# A two-helix minibinder against a clostridial DUF1836 protein

The target is a DUF1836 domain-containing protein from Clostridia, possibly one domain of it.

Target sequence: MKIEAQNLIDYHCPRWNELPEIELYIDQVICVLQNNLAIFLKEENTPVITPNMINNYVKQEVLMPPIKKKYSKTHLAYLFVICILKRLMSISEINESIKSMKKSYSVEDGYNVFCEELEKALKKAFNPTEEIEPIFKEEDTREYATLKAIVSAFANCILVDKLILLRK

Starting binder, 70 residues: EDEILEFMIEFMRFLLRRIRENIRRSDDDDDDDDDDDDDDRRRTTMGYIAALGFLLRQYYLYRRFLERRR

Computed backbone of the complex, before any changes:
């Protein structure tokens, strides 16, 4: 449990330049997501995401369709974000959040900011001795404030999940 | 009047709706024999409460920051 908490404090969300440059088939996409996101699950054997869920995101136009059954780096970035957001939000709310972010950010910049803020939120949630500082600033755009609020809420949900699992 | 304050109030209301929805489902499912489902719903509700508490603290800190600038 101490080791698991330290892994969450030190969680590394792979940045855009760390994502595979080679396009991937759906099973390979799921492997990448599982390897990086299973730490957030109650049980390690539970799938982070299934092929049916990915197909539904495509049908609902939250995720662009693959080309010749292959998924790009852009698909991976979307799916990382979707896997975190689905903890808190419906598919409709996820779609609106992504659309809103795209008005102000490129996919690469938005994804990297998301990773940075997620890592900060996890450190704050799992490091109880850190002095609490404001995360919202007057100059923040609504989109950036929303991003910080969402990842902070997610991190606190993960904290509760881990605390309850210690109880059994 | 402050856009960040309005945003924070709206987001906290969103979390309150999630909490209310989970409590309503728990009342509707009183005779559910699957203890794992009840534990998951309780964990989810407690997670939203923790997130709400964190954001309420952030709201207080932000208001105090704005007041100090006078």
């Amino acid at each position: 449990m101490k080791i698991e908490a330290q892994n969450l404090i030190d969680y590394h969300c792979p940045r855009w330049n760390e994502l595979p440059e080679i396009e991937l088939y759906i099973d390979q996409v799921i492997c990448v997501l599982q390897n990086n996101l299973a730490i957030f699950l109650k049980e390690e054997n539970t799938p982070v995401i299934t092929p049916n869920m990915i197909n539904n995101y495509v049908k609902q136009e939250v995720l662009m369709p693959p080309i010749k059954k292959k998924y790009s780096k852009t698909h991976l970035a979307y799916l990382f974000v979707i896997c975190i957001l689905k903890r808190l939000m419906s598919i409709s709310e996820i779609n609106e959040s992504i659309k809103s972010m795209k008005k102000s950010y490129s996919v690469e910049d938005g994804y990297n900011v998301f990773c940075e803020e997620l890592e900060k939120a996890l450190k704050k949630a799992f490091n109880p001795t850190e002095e609490i500082e404001p995360i919202f600033k007057e100059e923040d755009t609504r989109e950036y404030a929303t991003l910080k609020a969402i990842v902070s809420a997610f991190a606190n949900c993960i904290l509760v999940d881990k605390l309850i699992l210690l109880r059994k | 009047e402050d856009e960040i304050l309005e945003f924070m109030i709206e987001f906290m209301r969103f979390l309150l709706r999630r909490i209310r929805e989970n409590i309503r489902r728990s009342d509707d499912d009183d005779d559910d024999d699957d203890d794992d489902d009840d534990d998951d719903r309780r964990r989810t509700t407690m997670g939203y409460i923790a997130a709400l508490g964190f954001l309420l603290r952030q709201y207080y800190l932000y208001r105090r920051f704005l007041e100090r600038r006078r």

The binder lays two helices against the target. From the first, Phe7 and Phe11 rest on the target helix bearing Ala145, Ala149 and Ala153. From the second, Gln58, Leu61 and Tyr62 follow the target loop from Glu133 to Glu138. Salt bridges lie around the edges.

Every structure and effect on binding here is computed, not measured in an experiment. Each design is built from and compared with the best design so far, initially the starting one. Swapped residues always belong to the binder, and the residues they touch to the target.

## The loop around target Phe136 and the adjoining helix

Design 1 swaps Gln58 to Arg and Leu61 to His. Gln58 hydrogen-bonds to the backbone of target Glu133 and Ile135, and Leu61 rests on Pro134. Should this variant bind worse?

Prediction: Yes, far worse, with no reliable bound structure. A longer, charged side chain may not fit the backbone as glutamine does, though histidine could also be responsible.

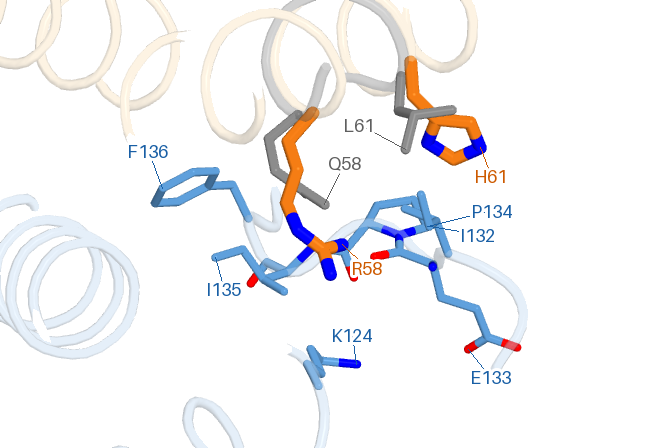
Gln58 to Arg and Leu61 to His, laid onto the earlier pose near target Glu133 to Phe136, with old side chains gray, new ones orange and target residues blue. Each close-up shows one of several predicted models, with close polar atoms joined by dashes; a bond that most other predictions lack is treated as absent in the text.

Design 2 swaps Phe7 to Trp and Tyr62 to Ile. Phe7 touches target Phe136, Arg142, Ala145, Thr146 and Ala149, while Tyr62 covers Phe136 to Glu138. Does this cost any predicted binding?

Prediction: Yes, a great deal, and the placement becomes uncertain. Tryptophan may crowd its site, or isoleucine may cover too little loop.

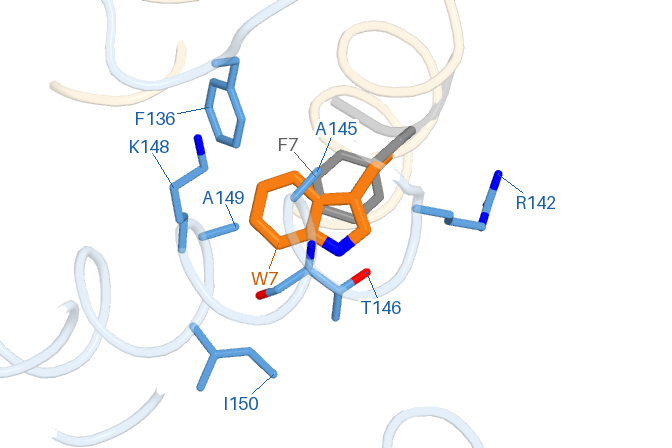
Phe7 to Trp, laid onto the earlier pose among target Phe136, Arg142 and Ala149.

Design 3 swaps that same Phe7 to Gly, and Tyr48, which leans on target Leu88, to Pro. Is modelled binding worse or better?

Prediction: Far worse, and the binder finds no definite seat. Both swaps remove a ring and tend to destabilize helices.

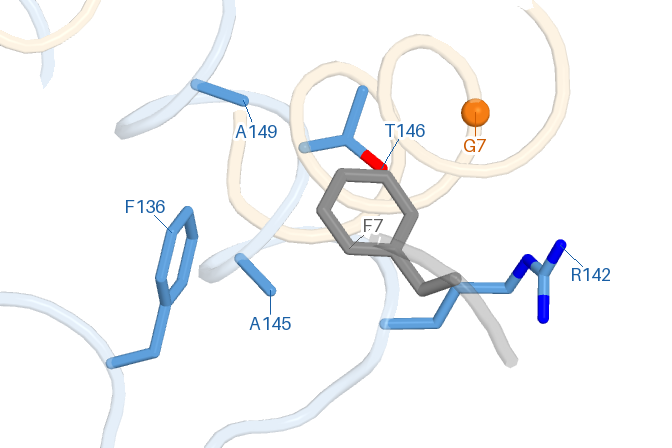
Phe7 to Gly, laid onto the earlier pose beside target Phe136, Ala145 and Ala149.

## Along the binder's second helix

Design 4 swaps Gly47 to Asn and Leu66 to Arg. Gly47 grazes target Cys157 and Val160, and Leu66 lies against Glu138. Does this enhance predicted binding?

Prediction: No, it sharply reduces it, leaving no trustworthy pose. Arginine should suit a glutamate neighbour, so crowding at position 47 seems the likelier cause.

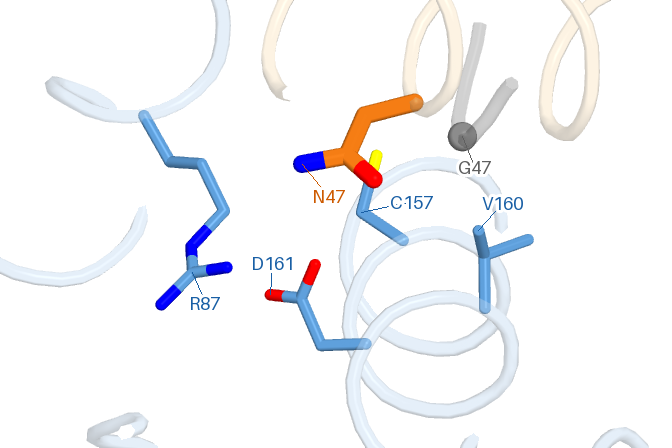
Gly47 to Asn near target Cys157 and Val160.

Design 5 swaps Ala51, which meets target Ala153, to Val, and the loop-covering Tyr62 to Glu. What is this likely to do to binding?

Prediction: Diminish it greatly, with no convincing complex. Valine may need more room than alanine leaves, and glutamate could repel target Glu138.

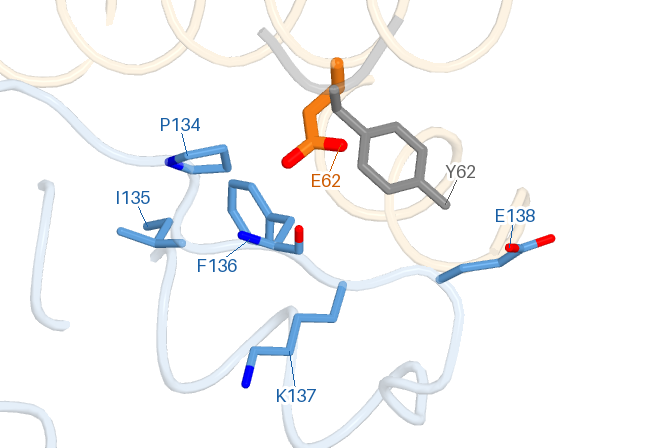
Tyr62 to Glu, laid onto the earlier pose along target Phe136 to Glu138.

Design 6 swaps Tyr48 to Phe and Ala51 to Leu, at the contacts with target Leu88 and Ala153 respectively. Should it bind worse than the best design so far?

Prediction: Yes, much worse, and its position is unresolved. Leucine may wedge the helices apart, although the lost tyrosine hydroxyl could matter too.

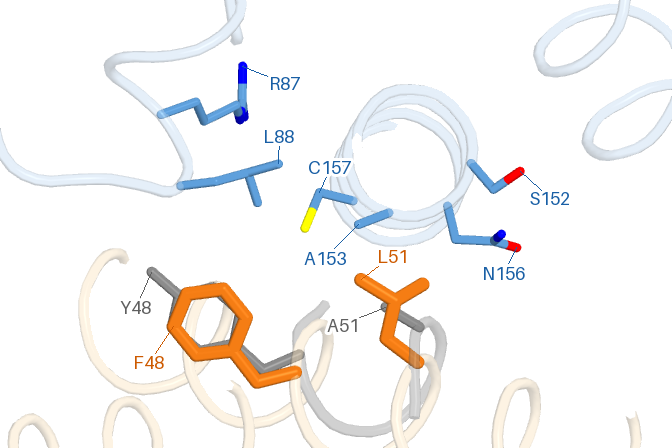
Ala51 to Leu and Tyr48 to Phe near target Ala153 and Leu88.

## The target helix from Arg142 to Val160 and its flanks

Design 7 swaps Phe11 to Ile and Gln58 to Phe. Phe11 covers target Ala149, Ile150 and Ala153, and Gln58 bonds to the loop backbone. Is there a predicted cost in binding?

Prediction: Yes, a large one, with no dependable pose. Phenylalanine cannot make glutamine's hydrogen bonds, and isoleucine may underfill the site at 11.

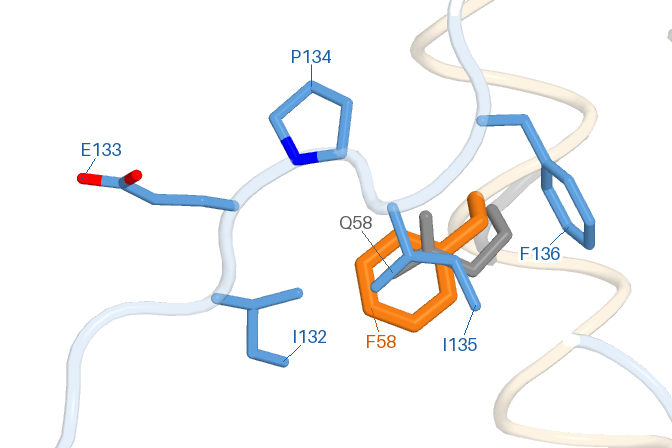
Gln58 to Phe, laid onto the earlier pose beside target Glu133 to Phe136.

Design 8 swaps Glu10, salt-bridged to target Arg142, to Gln, and Gly47, close to Cys157 and Val160, to Ser. Is computed binding worse or better?

Prediction: Far worse, and the docking is uncertain. Glutamine gives up the charge pairing, and even serine may be too large at 47.

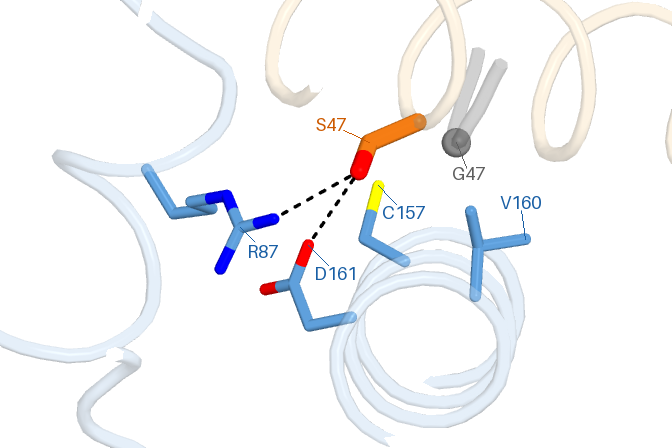
Gly47 to Ser near target Cys157 and Val160.

Design 9 swaps Phe11, on target Ala149, Ile150 and Ala153, to Tyr, and Arg42, which has no lasting target contact, to Lys. Does this enhance modelled binding?

Prediction: No, it reduces it. Tyr11 keeps Ala149 and Ile150 but loses Ala153, and Lys42 stays unengaged. Binder Arg18 loses its hydrogen bond to the target Leu88 backbone, though contacts form elsewhere. The added hydroxyl may suit this nonpolar patch poorly.

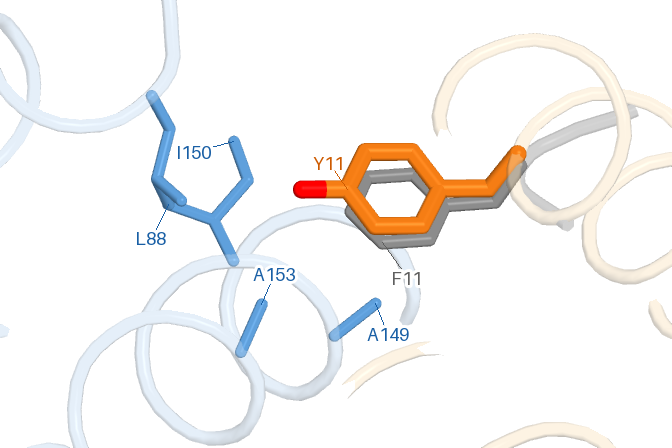
Phe11 to Tyr beside target Ala149, Ile150 and Ala153.

Design 10 swaps Met8, which touches target Phe136, to Ile, and Phe11, on that nonpolar patch, to Glu. What is the likely effect on binding?

Prediction: A steep fall, with no credible bound arrangement. Burying a charge at 11 is probably costly, and isoleucine's share is unknown.

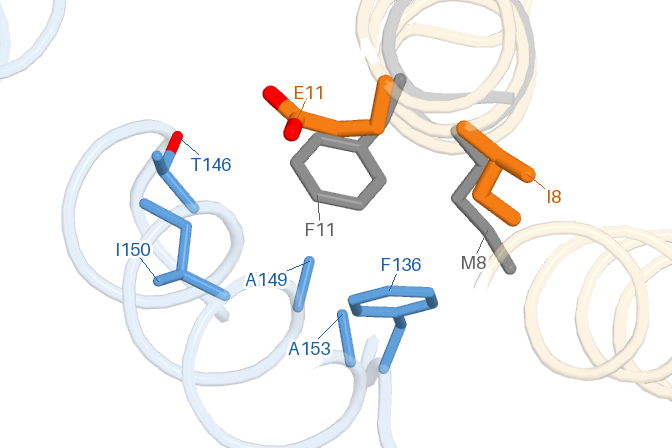
Phe11 to Glu and Met8 to Ile near target Phe136, Ala149 and Ile150.

## The edges of the interface

Design 11 swaps Arg18 and Arg69 to Lys. Arg18 pairs with target Glu93 and hydrogen-bonds to the Leu88 backbone, while Arg69 pairs with Glu138. Should we expect worse binding?

Prediction: No, far better, and both swaps are carried forward. The lysines keep the salt bridges, the backbone bond disappears, and binder Met46 gains target Val160. These contacts do not explain so large a gain.

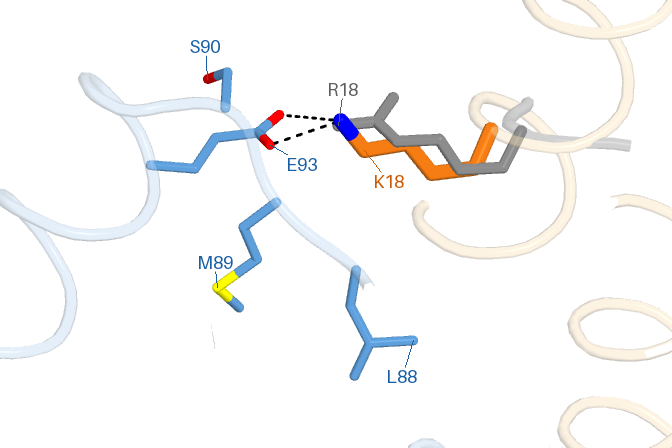
Arg18 to Lys near target Leu88 and Glu93.

Design 12 swaps Arg43 to Ile and Phe65 to Tyr. Arg43 touches target Ile164 but sits near the like-charged Lys42, and Phe65 rests on Pro134. Does this cost any predicted binding?

Prediction: No, it gains binding, and this becomes the best design so far. Ile43 nestles against target Arg87, Leu88 and Cys157, while Tyr65 keeps Pro134. Binder Tyr48 bonds to the Leu88 backbone and binder Arg57 pairs with Glu131, although binder Asp40 and Met46 lose contacts. Trading repulsion for nonpolar packing plausibly helps, but neither swap is tested alone.

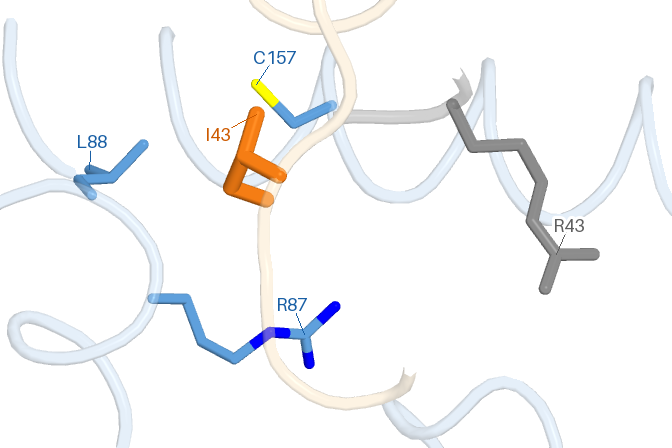
Arg43 to Ile beside target Arg87, Leu88 and Cys157, with the old binder laid onto the new pose.

Design 13 swaps Glu3, which has no regular target partner, to Asp, and Lys69, paired with target Glu138, back to Arg. Is modelled binding worse or better?

Prediction: Neither; it is about the same, and the swaps are not kept. Asp3 pairs with target Arg142, and Arg69 with Glu138 and Glu139. Exposed salt bridges may add little because water competes for the charges.

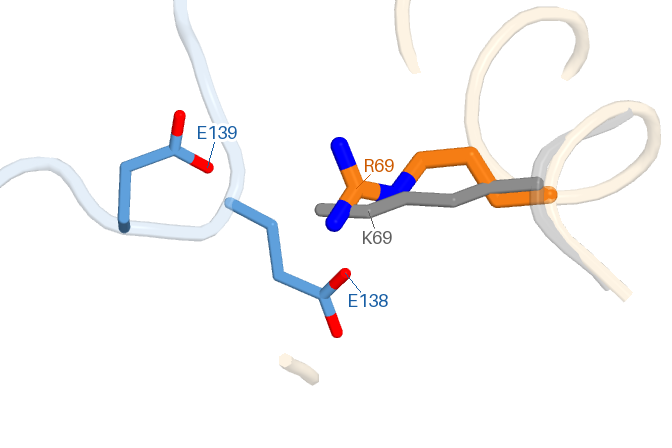
Lys69 to Arg near target Glu138 and Glu139.

Design 14 swaps Ile4 to Lys and Lys18 back to Arg. Ile4 lies on target Phe136, Glu138 and Asp140, and Lys18 pairs with Glu93. Does this enhance predicted binding?

Prediction: No, it drops sharply, and no pose is secure. Despite the acids nearby, position 4 may need nonpolar contact with Phe136. The returning arginine could also contribute.

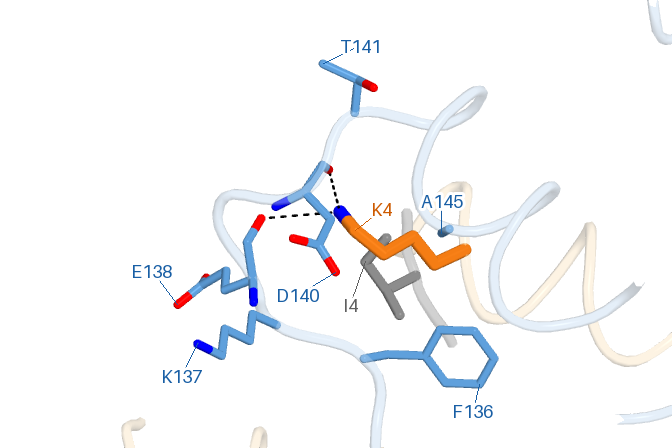
Ile4 to Lys near target Phe136, Glu138 and Asp140.

Design 15 swaps Ile43, against target Arg87, Leu88 and Cys157, to Val, and Tyr65, on Pro134, to Pro. What is this likely to do to binding?

Prediction: Diminish it. The binder shifts, Val43 meets target Asp161 and Ile164 instead, and Pro65 makes no steady contact. Binder Ile4 also leaves Phe136. Proline may distort the helix end while removing a useful ring.

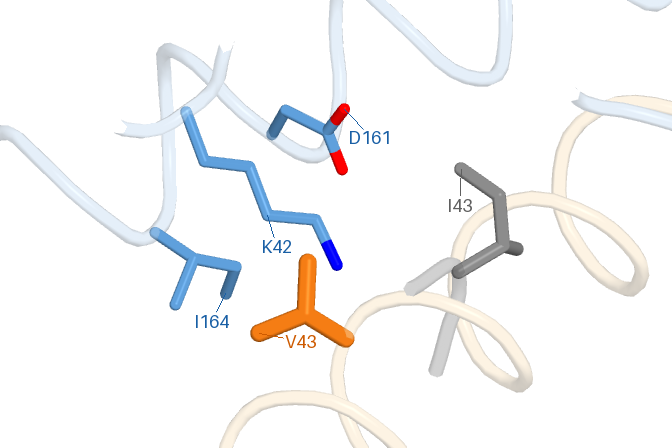
Ile43 to Val near target Asp161 and Ile164, with the old binder laid onto the new pose.

## Around target Phe136, Ala149 and Arg87

Design 16 swaps Phe7 to Leu and Lys69 to Phe. Phe7 spans target Phe136 and the helix from Arg142 to Ala149, and Lys69 pairs with Glu138. Should this variant bind worse?

Prediction: Yes, far worse. Leu7 keeps Arg142, Ala145 and Thr146 but misses Phe136 and Ala149, and Phe69 loses touch with the target. An unfilled gap, the lost salt bridge or both may be responsible.

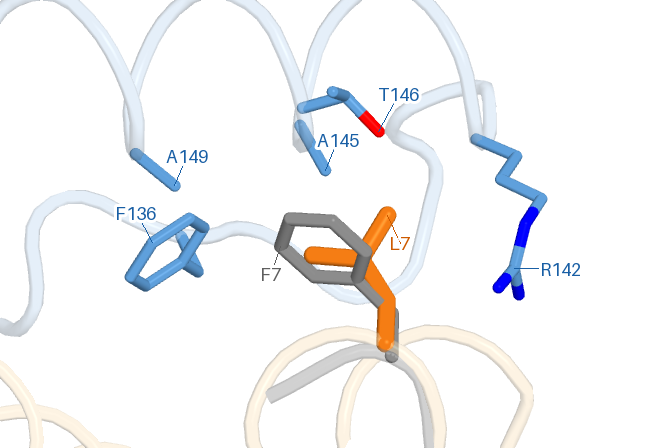
Phe7 to Leu among target Phe136, Arg142 and Ala149.

Design 17 swaps Arg41 to Trp and Tyr62 to Phe. Arg41 hydrogen-bonds with target Pro47 and Arg87 through backbone atoms and touches Met53, near the like-charged Lys86. Tyr62 covers Pro134 and Phe136 to Glu138. Is there a predicted cost in binding?

Prediction: Yes, a heavy one. Trp41 has no stable contact, and binder Arg57 loses target Glu131. Phe62 keeps tyrosine's neighbours, which points toward position 41, though the missing hydroxyl may count.

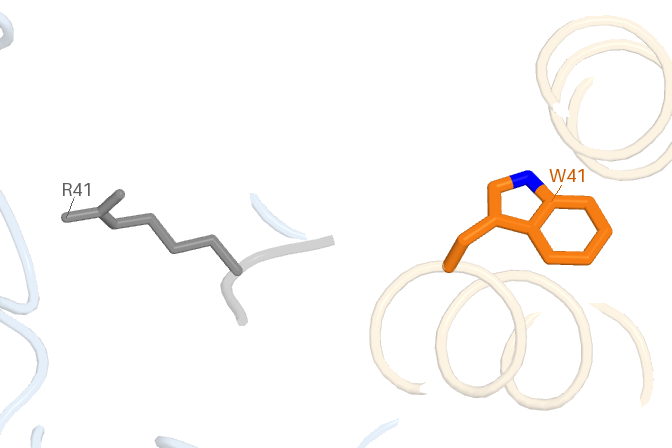
Arg41 to Trp, with the old binder laid onto the new pose and no target residue close enough to draw.

Design 18 swaps Phe7 to Leu and Tyr62 to Glu, replacing two rings that touch target Phe136. Is computed binding worse or better?

Prediction: Far worse, with no well-defined complex. The pair probably uncovers Phe136 while bringing negative charge toward Glu138.

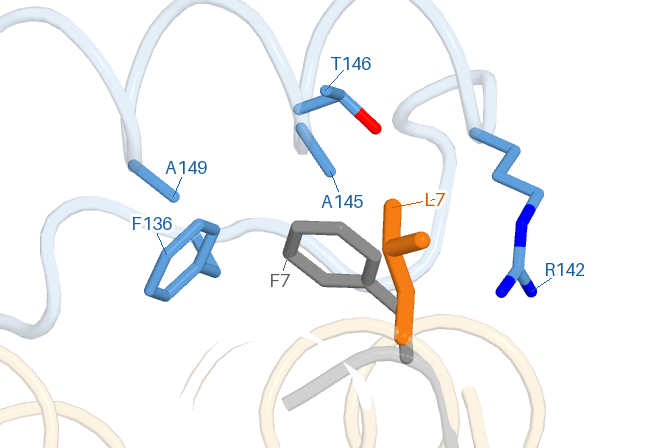
Phe7 to Leu, laid onto the earlier pose near target Phe136, Ala145 and Ala149.

Design 19 swaps Phe7 to Val and Leu55 to Met. Both touch target Phe136, and Phe7 also reaches the helix from Arg142 to Ala149. Does this enhance predicted binding?

Prediction: Yes, it enhances it, and both swaps are kept. Val7 touches the same residues as Leu7 did, but Met55 now spans Phe136 and Ala149. Binder Glu3 and Glu6 engage target Arg142, and Ile43 moves toward Ile164. Flexible methionine may fill the space the ring vacates, so the swaps may work as a pair.

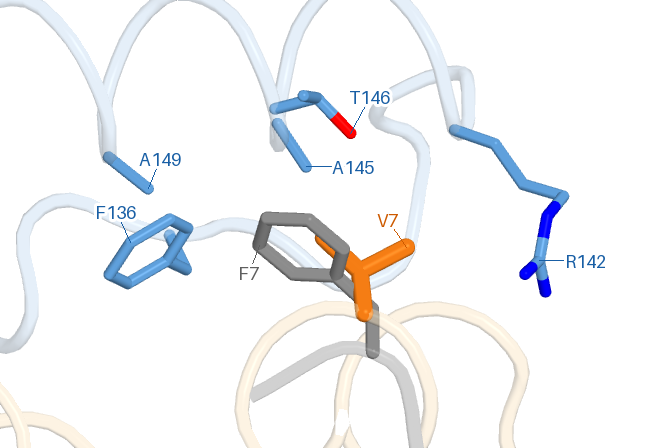
Phe7 to Val among target Phe136, Arg142, Ala145, Thr146 and Ala149.

## What this target wants from a binder

Design 19 is the overall best, with a confidently modelled interface and far better predicted binding than the start. It carries Val7, Lys18, Ile43, Met55, Tyr65 and Lys69.

Final sequence: EDEILEVMIEFMRFLLRKIRENIRRSDDDDDDDDDDDDDDRRITTMGYIAALGFMLRQYYLYRRYLERKR

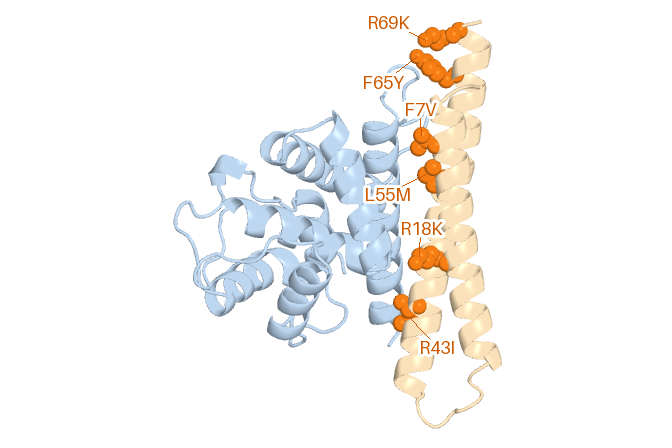
The final complex, with the target pale blue, the binder pale orange and side chains changed from the start as orange spheres.

Because the swaps come in pairs, preferences at single positions remain inferences. The predictions favor nonpolar cover for target Phe136 and the Ala149 patch, supplied by binder Ile4, Met8, Phe11 and Met55. Position 7 can be small when Met55 accompanies it. Along the target loop, they favor Gln58 for backbone hydrogen bonding and rings at 62 and 65.

They also favor tiny residues at 47 and 51, nonpolar isoleucine at 43, and keeping Arg41 and Tyr48. At the edges, they favor lysine at 18 facing target Glu93, lysine or arginine at 69 facing Glu138, and acidic residues facing Arg142.

The predictions argue against charges at 4, 11 or 62, bulk where the helices approach closely, proline within the helices, and counting on extra exposed salt bridges.